# Minibinder design review: a Nocardioides tetratricopeptide repeat protein

A tryptophan in a loop near the target's N terminus is the most distinctive residue of this site, with several side chains of the starting binder gathered around it. The target is a tetratricopeptide repeat protein from Nocardioides, possibly a single domain of it, and the binder is a three-helix minibinder of 77 residues. Every structure and binding outcome here comes from prediction, and none has been measured.

Target sequence: MTWPASASGGRVRHAAARVTSALLLCSIVGLGAGCSGDSGDEVDPKATQAAVQALVDRGASELATGDLDAATSTFDSVLELDAGNAVAHYNLGLIAQQSGSLDSAITHYDAALDSDGDYGPALYNKAILLEGDDLEGAVELYRETIDAQPAYAPAYMRLGFALDHLGRADEAQRYLERGVQLDPEMAEVAIPDYEPAES

Starting binder: DSEIEKRRKEIRRLLKYALENFDEIPDDELEDFLEEAKDFEVRIIREGKADSESREVMRLFFKLQKKFEERMRRKGR

Here is the predicted structure of the unmutated complex.
């Protein structure tokens, strides 16, 4: 039995594996040297940027393997060197959202957006968190997501469902049609439950 | 990034295919694919582009990885 042809990318696998390992090793050594240098008139901006990138790479690997505690610690270290790092804030927001710490998630997404106002993933995830309490605010963030990422079909679906719930059916239909046009699998996406918990 | 969206969709499709056809896929092809899928997930996280759709891909990935590890255990590792 044969897999579809696109599943067999063996040569790319070898190159990616070597690069990842080398970056992690170099970054650990460089970070240690940078941290223990205490004379300093000025920190070398290239060394700082390299240390930031190494920590981002490490945090991404930790998050991809499901080690949320390690990933949190590593992304916090990124922020010690680069307090406005949008990728670190975004990934900390994802971890907080997964843990149910929704206020912390929004704080981190806002910090990511302060650094990069067109950061589509942060706009999108913040909009999802607002759906229950501020659906109009979510609508505006989904529009901003589409402006930043015009081909991101899920944002069109979320915007269309939210607009329809708000009674703006004609506008909603245009976005839903665009979402399905971008990705036909969007026709199978379930409508979110916007109703608050029953009392 | 339409390239990431296309690749994410392809990885999800291949994960579903592998889960549905698990017994018919050679060990080395399964291992190679699992490594490729992991490398993709690391890339999108490193670039700050993981989202709620990435969570479904990760769920399928861990399910397939667990089935592969069980097969290897039965073969004496």
């Amino acid at each position: 039995m044969t897999w579809p042809a696109s599943a067999s990318g063996g040569r790319v696998r070898h190159a990616a594996a070597r690069v990842t390992s080398a970056l992690l090793l170099c970054s650990i050594v460089g970070l240690g040297a940078g941290c223990s240098g205490d004379s300093g008139d000025e920190v070398d901006p290239k060394a700082t940027q390299a240390a930031v990138q190494a920590l981002v790479d490490r945090g991404a690997s930790e998050l991809a393997t499901g080690d949320l505690d390690a990933a949190t610690s590593t992304f916090d270290s990124v922020l010690e060197l680069d307090a406005g790092n949008a990728v670190a804030h975004y990934n900390l927001g994802l971890i907080a959202q997964q843990s149910g710490s929704l206020d912390s998630a929004i704080t981190h997404y806002d910090a990511a957006l302060d650094s990069d106002g067109d950061y589509g993933p942060a706009l999108y995830n913040k909009a999802i968190l607002l759906e229950g309490d501020d659906l109009e605010g979510a609508v505006e963030l989904y529009r901003e997501t589409i402006d930043a990422q015009p081909a991101y079909a899920p944002a069109y679906m979320r915007l269309g469902f939210a607009l329809d719930h708000l009674g703006r059916a004609d506008e909603a239909q245009r976005y839903l049609e665009r979402g399905v046009q971008l990705d036909p699998e969007m026709a199978e996406v379930a409508i979110p439950d916007y109703e608050p918990a029953e009392s | 990034d339409s390239e990431i969206e296309k690749r994410r969709k392809e990885i999800r499709r291949l994960l579903k295919y592998a889960l549905e056809n698990f017994d018919e896929i050679p060990d080395d092809e399964l291992e190679d694919f699992l490594e490729e899928a992991k490398d993709f997930e690391v890339r999108i996280i490193r670039e700050g582009k993981a989202d709620s759709e990435s969570r479904e891909v990760m769920r399928l990935f861990f399910k397939l990885q667990k089935k592969f590890e069980e097969r290897m255990r039965r073969k004496g590792r």

That tryptophan, target W3, meets binder L14, Y17, A18, I25, E29 and F33. Binder helix 2 lies against the target helix running through D57 to A64, and the binder loop after it hydrogen-bonds to target Y90, Y119 and Y152. Each round mutates the running best, initially the starting binder, and is judged against it.

## The target's N terminus and the helix around S61

Round 1 combines L14Y in binder helix 1 with E35R in helix 2. L14 rests against target W3 and P4, while E35 has no steady partner. Predicted binding is much weaker, and both mutations are dropped. The variant cannot be placed on the target with confidence. A tyrosine may be too bulky beside W3, but its effect cannot be separated from that of the charge reversal.

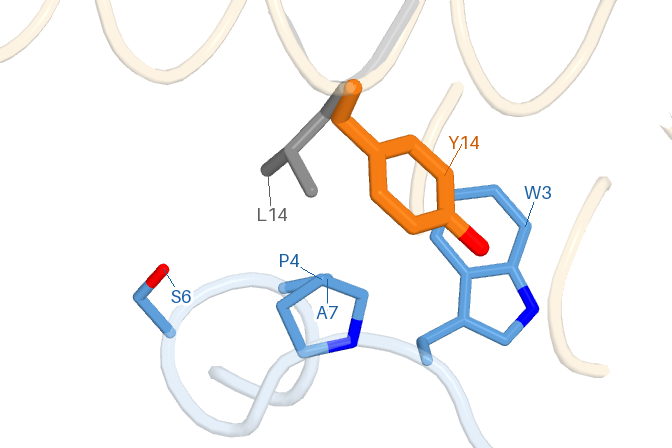
Binder L14Y, laid onto the earlier pose near target W3, P4, S6 and A7, with the old side chain gray, the new one orange and target residues blue. The close-ups each come from a single predicted structure, whose polar contacts are dashed; a bond that most other predictions lack is treated as absent in the text.

Round 2 makes V42N in binder helix 2, where the valine sits against target S61. The modelled interaction gets much weaker, so the valine stays. No reliable pose emerges, but a plausible reason is that this close helix contact suits a small nonpolar group, whereas an amide would shed water without finding hydrogen-bond partners.

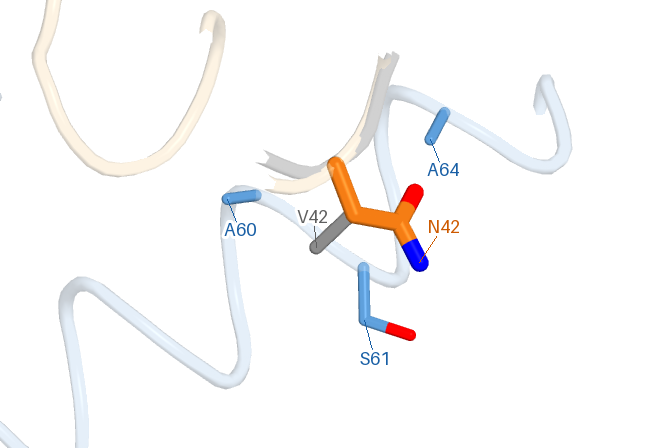
Binder V42N, laid onto the earlier pose beside target A60, S61 and A64.

Round 3 tries Y17T in binder helix 1, replacing a ring that touches target M1, W3 and P4. Predicted binding is essentially unchanged, and the mutation is not kept. The threonine reaches only target M1. Elsewhere, binder S52 and E53 gain hydrogen bonds to target N125 and Y124, and binder M58 meets target L63. Either these gains offset the loss or the ring contributes little.

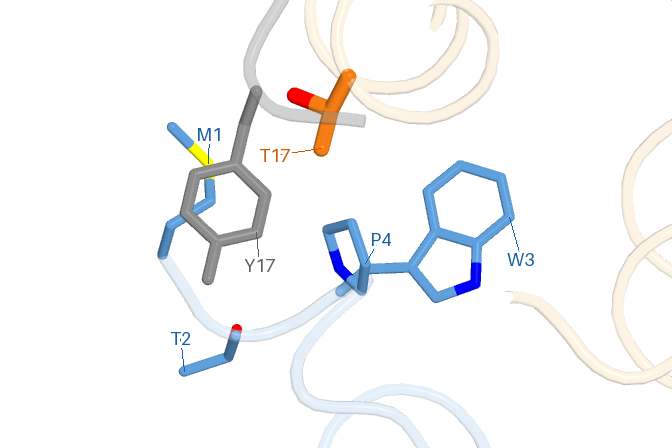
Binder Y17T beside target M1, T2, W3 and P4.

## The start of helix 3 and target Y124

Round 4 pairs A18Y in binder helix 1 with S52V in helix 3. A18 contacts target W3, and S52 only grazes target Y124, N125 and I128. The pair is expected to hurt badly and is discarded. There is no trustworthy pose to inspect. Crowding of W3 by the much larger tyrosine is possible, though the valine could also be responsible.

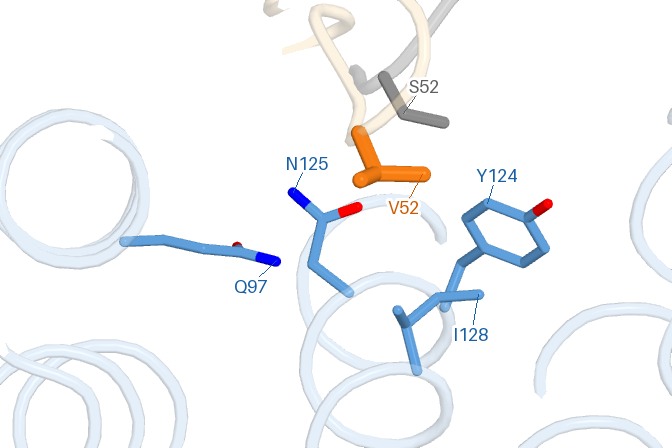
Binder S52V with target Q97, Y124, N125 and I128.

Round 5 makes S52Y and R55L, both in binder helix 3. The serine lies at the edge of contact with target Y124, N125 and I128, and the arginine holds nothing consistently. Predicted binding is stronger, and this becomes the running best. Y52 lies against target Y124 and I128 and makes a backbone hydrogen bond to N125, while L55 meets target L94 and Q97. The salt bridge to target E185 also passes from binder R12 to K9. Both new side chains probably bury nonpolar surface that was underused, though neither is tested alone.

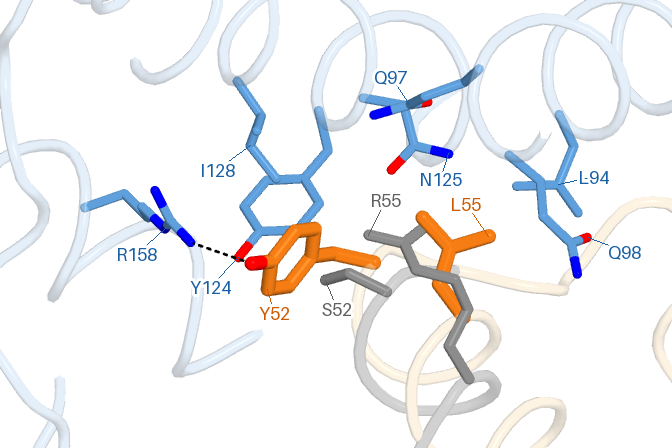
Binder S52Y and R55L among target L94, Q97, Y124, N125 and I128.

## The rim of the interface

Round 6 introduces D39T in binder helix 2, at a position with no lasting target contact. Predicted binding stays about the same, and D39 is retained. The threonine finds no partner either, which probably explains the indifference.

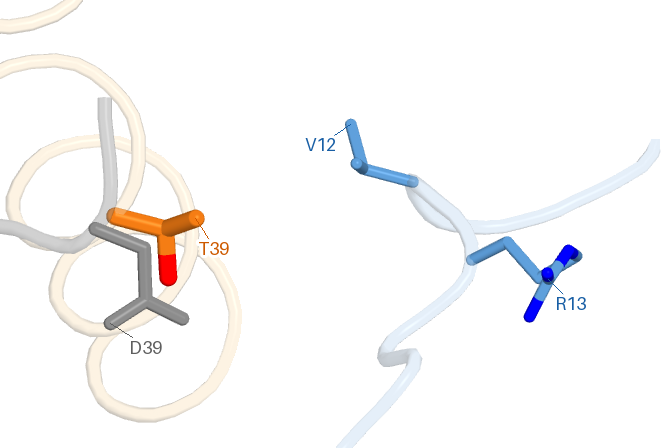
Binder D39T with target V12 and R13.

Round 7 changes the binder's first residue with D1M. The aspartate has no regular contact with the target. Predicted binding is improved, and the methionine is carried forward. It only brushes target L182 and D183, too little to explain the gain. Removing a negative charge near the acidic target D183 may contribute.

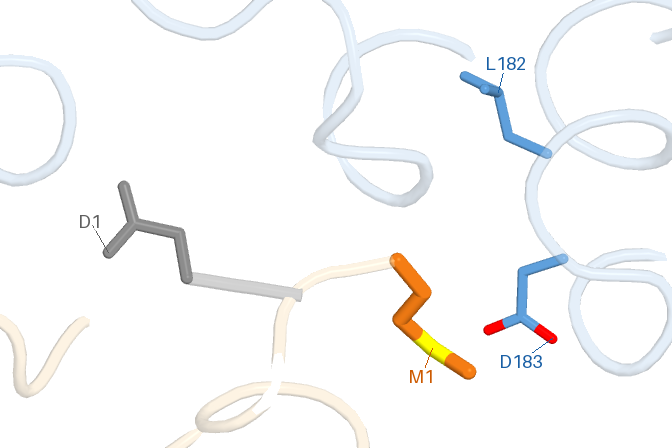
Binder D1M near target L182 and D183, with the old binder laid onto the new pose.

Round 8 joins D32H in binder helix 2 to E53W in helix 3. D32 has no steady partner, while E53 hydrogen-bonds to target Y124 and rests against both it and P154. The modelled interaction gets weaker, and neither mutation is kept. H32 reaches target A7, but W53 holds only target P154, and binder E29 loses its hydrogen bond to target W3. Giving up the glutamate's hold on Y124 is a likely cost, although the histidine may share the blame.

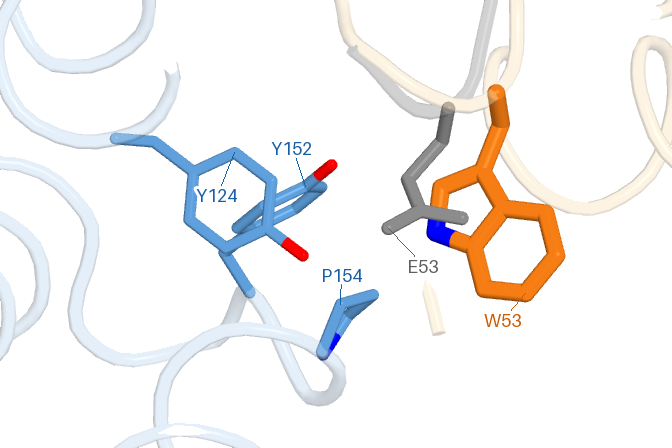
Binder E53W beside target Y124, Y152 and P154.

## The turn around target T65 and the N-terminal edge

Round 9 makes F62W in binder helix 3, where the phenylalanine covers target A64, T65 and G66. The mutation is expected to help and joins the running best. W62 hydrogen-bonds to the backbone of target L63 and A64 and contacts T65, G66, L68 and Q98. Binder R59 gains a hydrogen bond to target Q98, and binder Q65 gains one to the backbone of target T65, while binder Y17 lets go of target M1. The end of a helix exposes backbone carbonyls, so the indole probably suits this spot by offering an NH donor along with a broader ring.

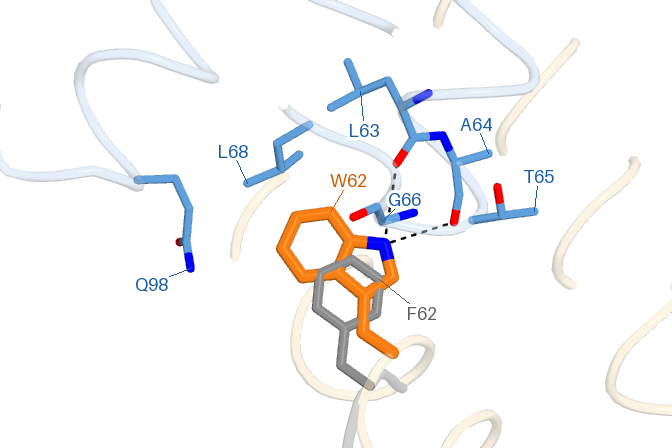
Binder F62W against target L63, A64, T65, G66, L68 and Q98.

Round 10 tests E29T in binder helix 2 with Q65N in helix 3. At this stage E29 touches target S8, and Q65 bonds to the backbone of target T65. Predicted binding is about unchanged, so the running best stands. T29 contacts target W3, the shorter N65 loses its partner, and binder E10 picks up a hydrogen bond to target S6. The Q65 bond appears dispensable here, unless the new contacts compensate for it.

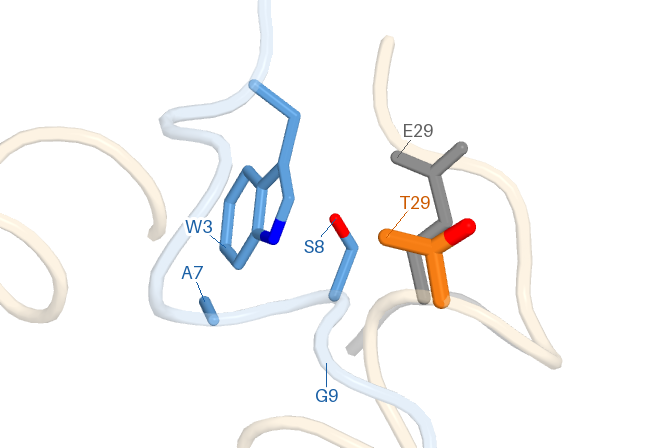
Binder E29T near target W3, A7, S8 and G9.

## The loop between helices 2 and 3

Round 11 combines D28E in binder helix 2 with G48I in the following loop. D28 makes no stable contact, and the backbone of G48 hydrogen-bonds to target Y119. Predicted binding is sharply reduced, and the pair is set aside. Neither new residue engages the target. The Y119 bond disappears, as do binder E53's bond to target Y124 and binder R59's packing against target Q98, although binder F61 now meets target A64. Glycine allows backbone angles that a branched isoleucine resists, so a distorted loop is the likelier cause, but G48I is not tested by itself.

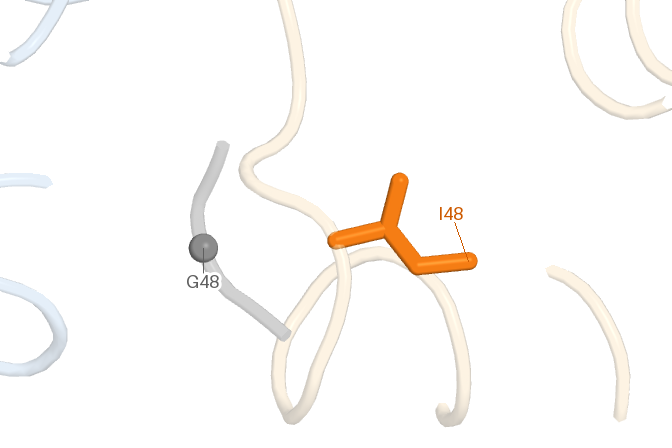
Binder G48I, with the old binder laid onto the new pose and no target residue near enough to draw.

## Helices 2 and 3 against target A64, T65 and Q98

Round 12 makes W62F and Q65N in binder helix 3. W62 bonds to the backbone of target L63 and A64 and touches T65, G66, L68 and Q98, while Q65 bonds to the backbone of target T65. Predicted binding is much weaker, and both mutations are rejected. F62 covers only target A64, T65 and G66, N65 holds nothing, and binder R59 loses its hydrogen bond to target Q98. Since Q65N is tolerated in round 10, losing the indole probably matters more, though the mutations may compound each other.

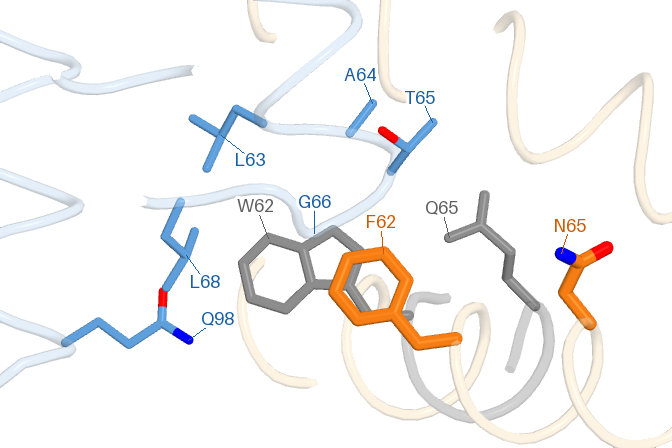
Binder W62F and Q65N with target L63, A64, T65, G66, L68 and Q98.

Round 13 pairs E35D in binder helix 2 with W62F. E35 has no steady partner, whereas W62 both covers and hydrogen-bonds to the turn around target T65. The modelled interaction gets weaker, leaving the running best in place. D35 forms a salt bridge with target R11, but F62 makes no hydrogen bonds, and binder R59 and Q65 lose their holds on target Q98 and T65. The new salt bridge apparently cannot replace the network around the tryptophan.

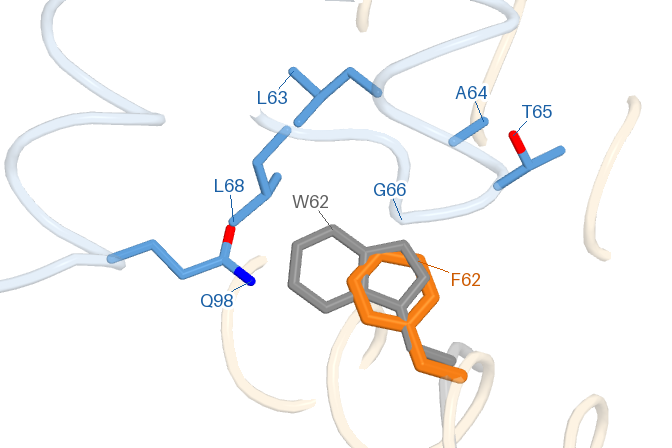
Binder W62F beside target L63 to G66, L68 and Q98.

Round 14 brings Y17I in binder helix 1 together with L55I in helix 3. Y17 lies against target W3 and P4, and L55 against target L94 and Q97. Predicted binding hardly moves, and neither is adopted. I17 keeps target W3, and I55 keeps target L94 while trading Q97 for Q98, against which binder R59 no longer packs. Both positions seem to accept another hydrophobic shape.

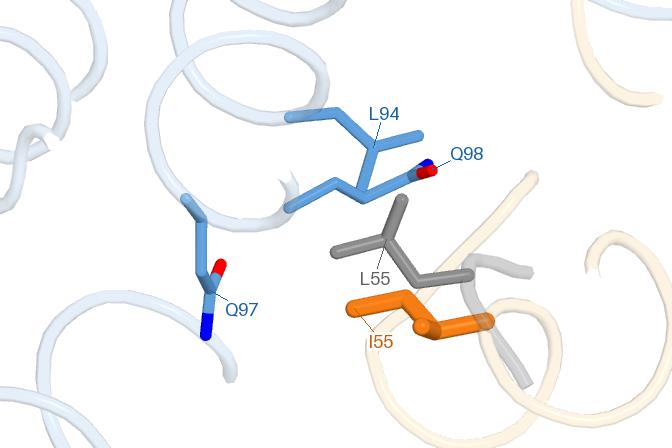
Binder L55I with target L94, Q97 and Q98.

Round 15 makes E41L in binder helix 2 and R59S in helix 3. E41 rests on target A64, and R59 both touches and hydrogen-bonds to target Q98. Predicted binding is improved, and both mutations enter the running best. L41 only skims A64, S59 has no steady contact, and binder D51 gains packing against target Y152. These contacts do not readily explain the gain, and neither mutation can be credited alone.

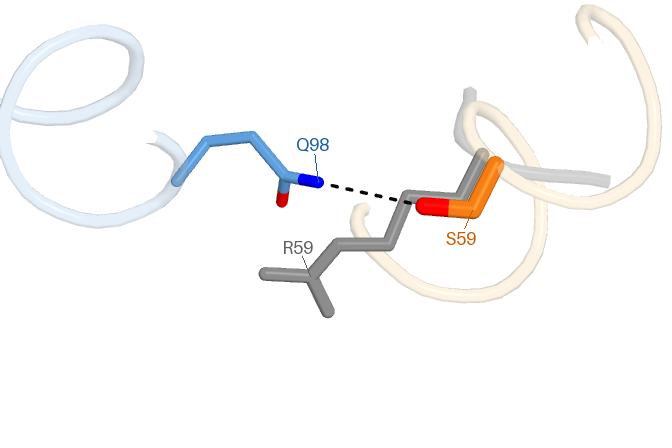
Binder R59S beside target Q98.

## The flanks of helices 1 and 2 and the T65 turn

Round 16 tries E35D alone, at a binder helix 2 position that lacks a consistent partner. Predicted binding is effectively unchanged, and E35 remains. The aspartate makes no steady contact, so the salt bridge to target R11 in round 13 does not recur. This points to W62F as the likely source of that round's loss.

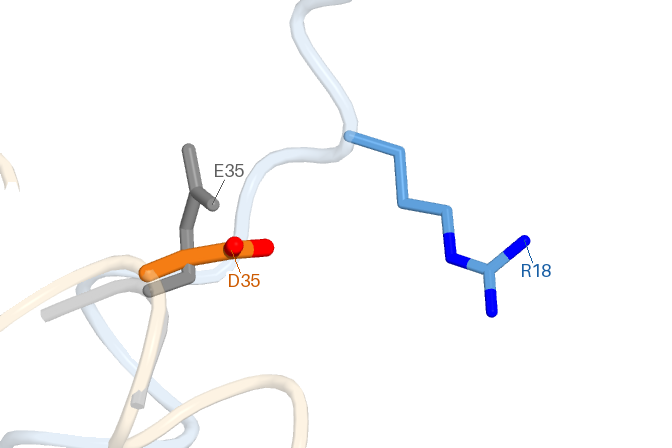
Binder E35D with target R18.

Round 17 combines R12S in binder helix 1 with W62F. R12 lightly touches target E185, while W62 bonds to the backbone of target A64 and contacts T65, G66, L68 and Q98. The pair is expected to hurt and is not kept. S12 has no steady contact, and F62 retains only target G66. Binder L55 loses target Q97, and binder Q65 loses its bond to target T65. R12S may contribute, but the result fits the other rounds that remove the indole.

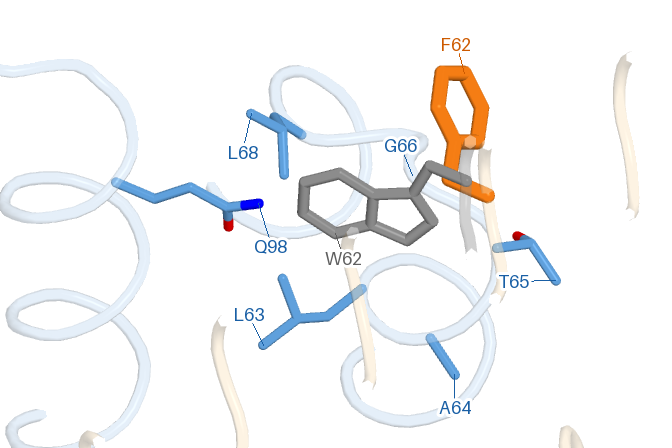
Binder W62F among target L63, A64, T65, G66, L68 and Q98.

## The whole interface

The best design overall comes from round 15 and carries D1M, E41L, S52Y, R55L, R59S and F62W. Its predicted binding is much stronger than that of the starting binder, and its interface is modelled with confidence.

Final binder: MSEIEKRRKEIRRLLKYALENFDEIPDDELEDFLEEAKDFLVRIIREGKADYESLEVMSLFWKLQKKFEERMRRKGR

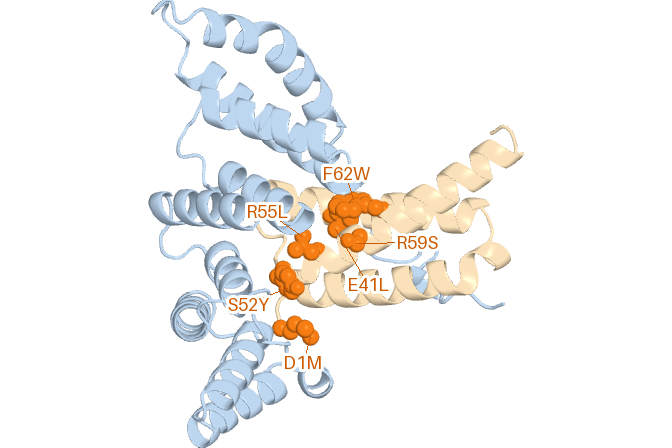
The whole final complex, with the target pale blue, the binder pale orange and side chains that differ from the start as orange spheres.

The predictions favor a tryptophan at binder position 62 most clearly, where it can donate a hydrogen bond to the backbone of target A64 and cover the neighboring turn. They also favor, as a pair, an aromatic residue at binder 52 against target Y124 and I128 and an aliphatic one at binder 55 against target L94. Methionine is preferred to aspartate at binder 1, and L41 with S59 to the original charged pair, for less evident reasons.

The best models retain a small nonpolar residue at binder 42, along with I45, against the target helix around A60. They also keep glycine at binder 48, glutamate at binder 53 for target Y124, and lysine at binder 9 for target D183 and E185. Binder positions 17 and 39 tolerate the substitutions tried, and 35 accepts either acid. The predictions argue against asparagine at binder 42 and phenylalanine in place of W62. On the less certain evidence of paired mutations, they also discourage a branched residue at binder 48, tryptophan at 53, and bulky rings at 14 or 18, where the binder closes around target W3.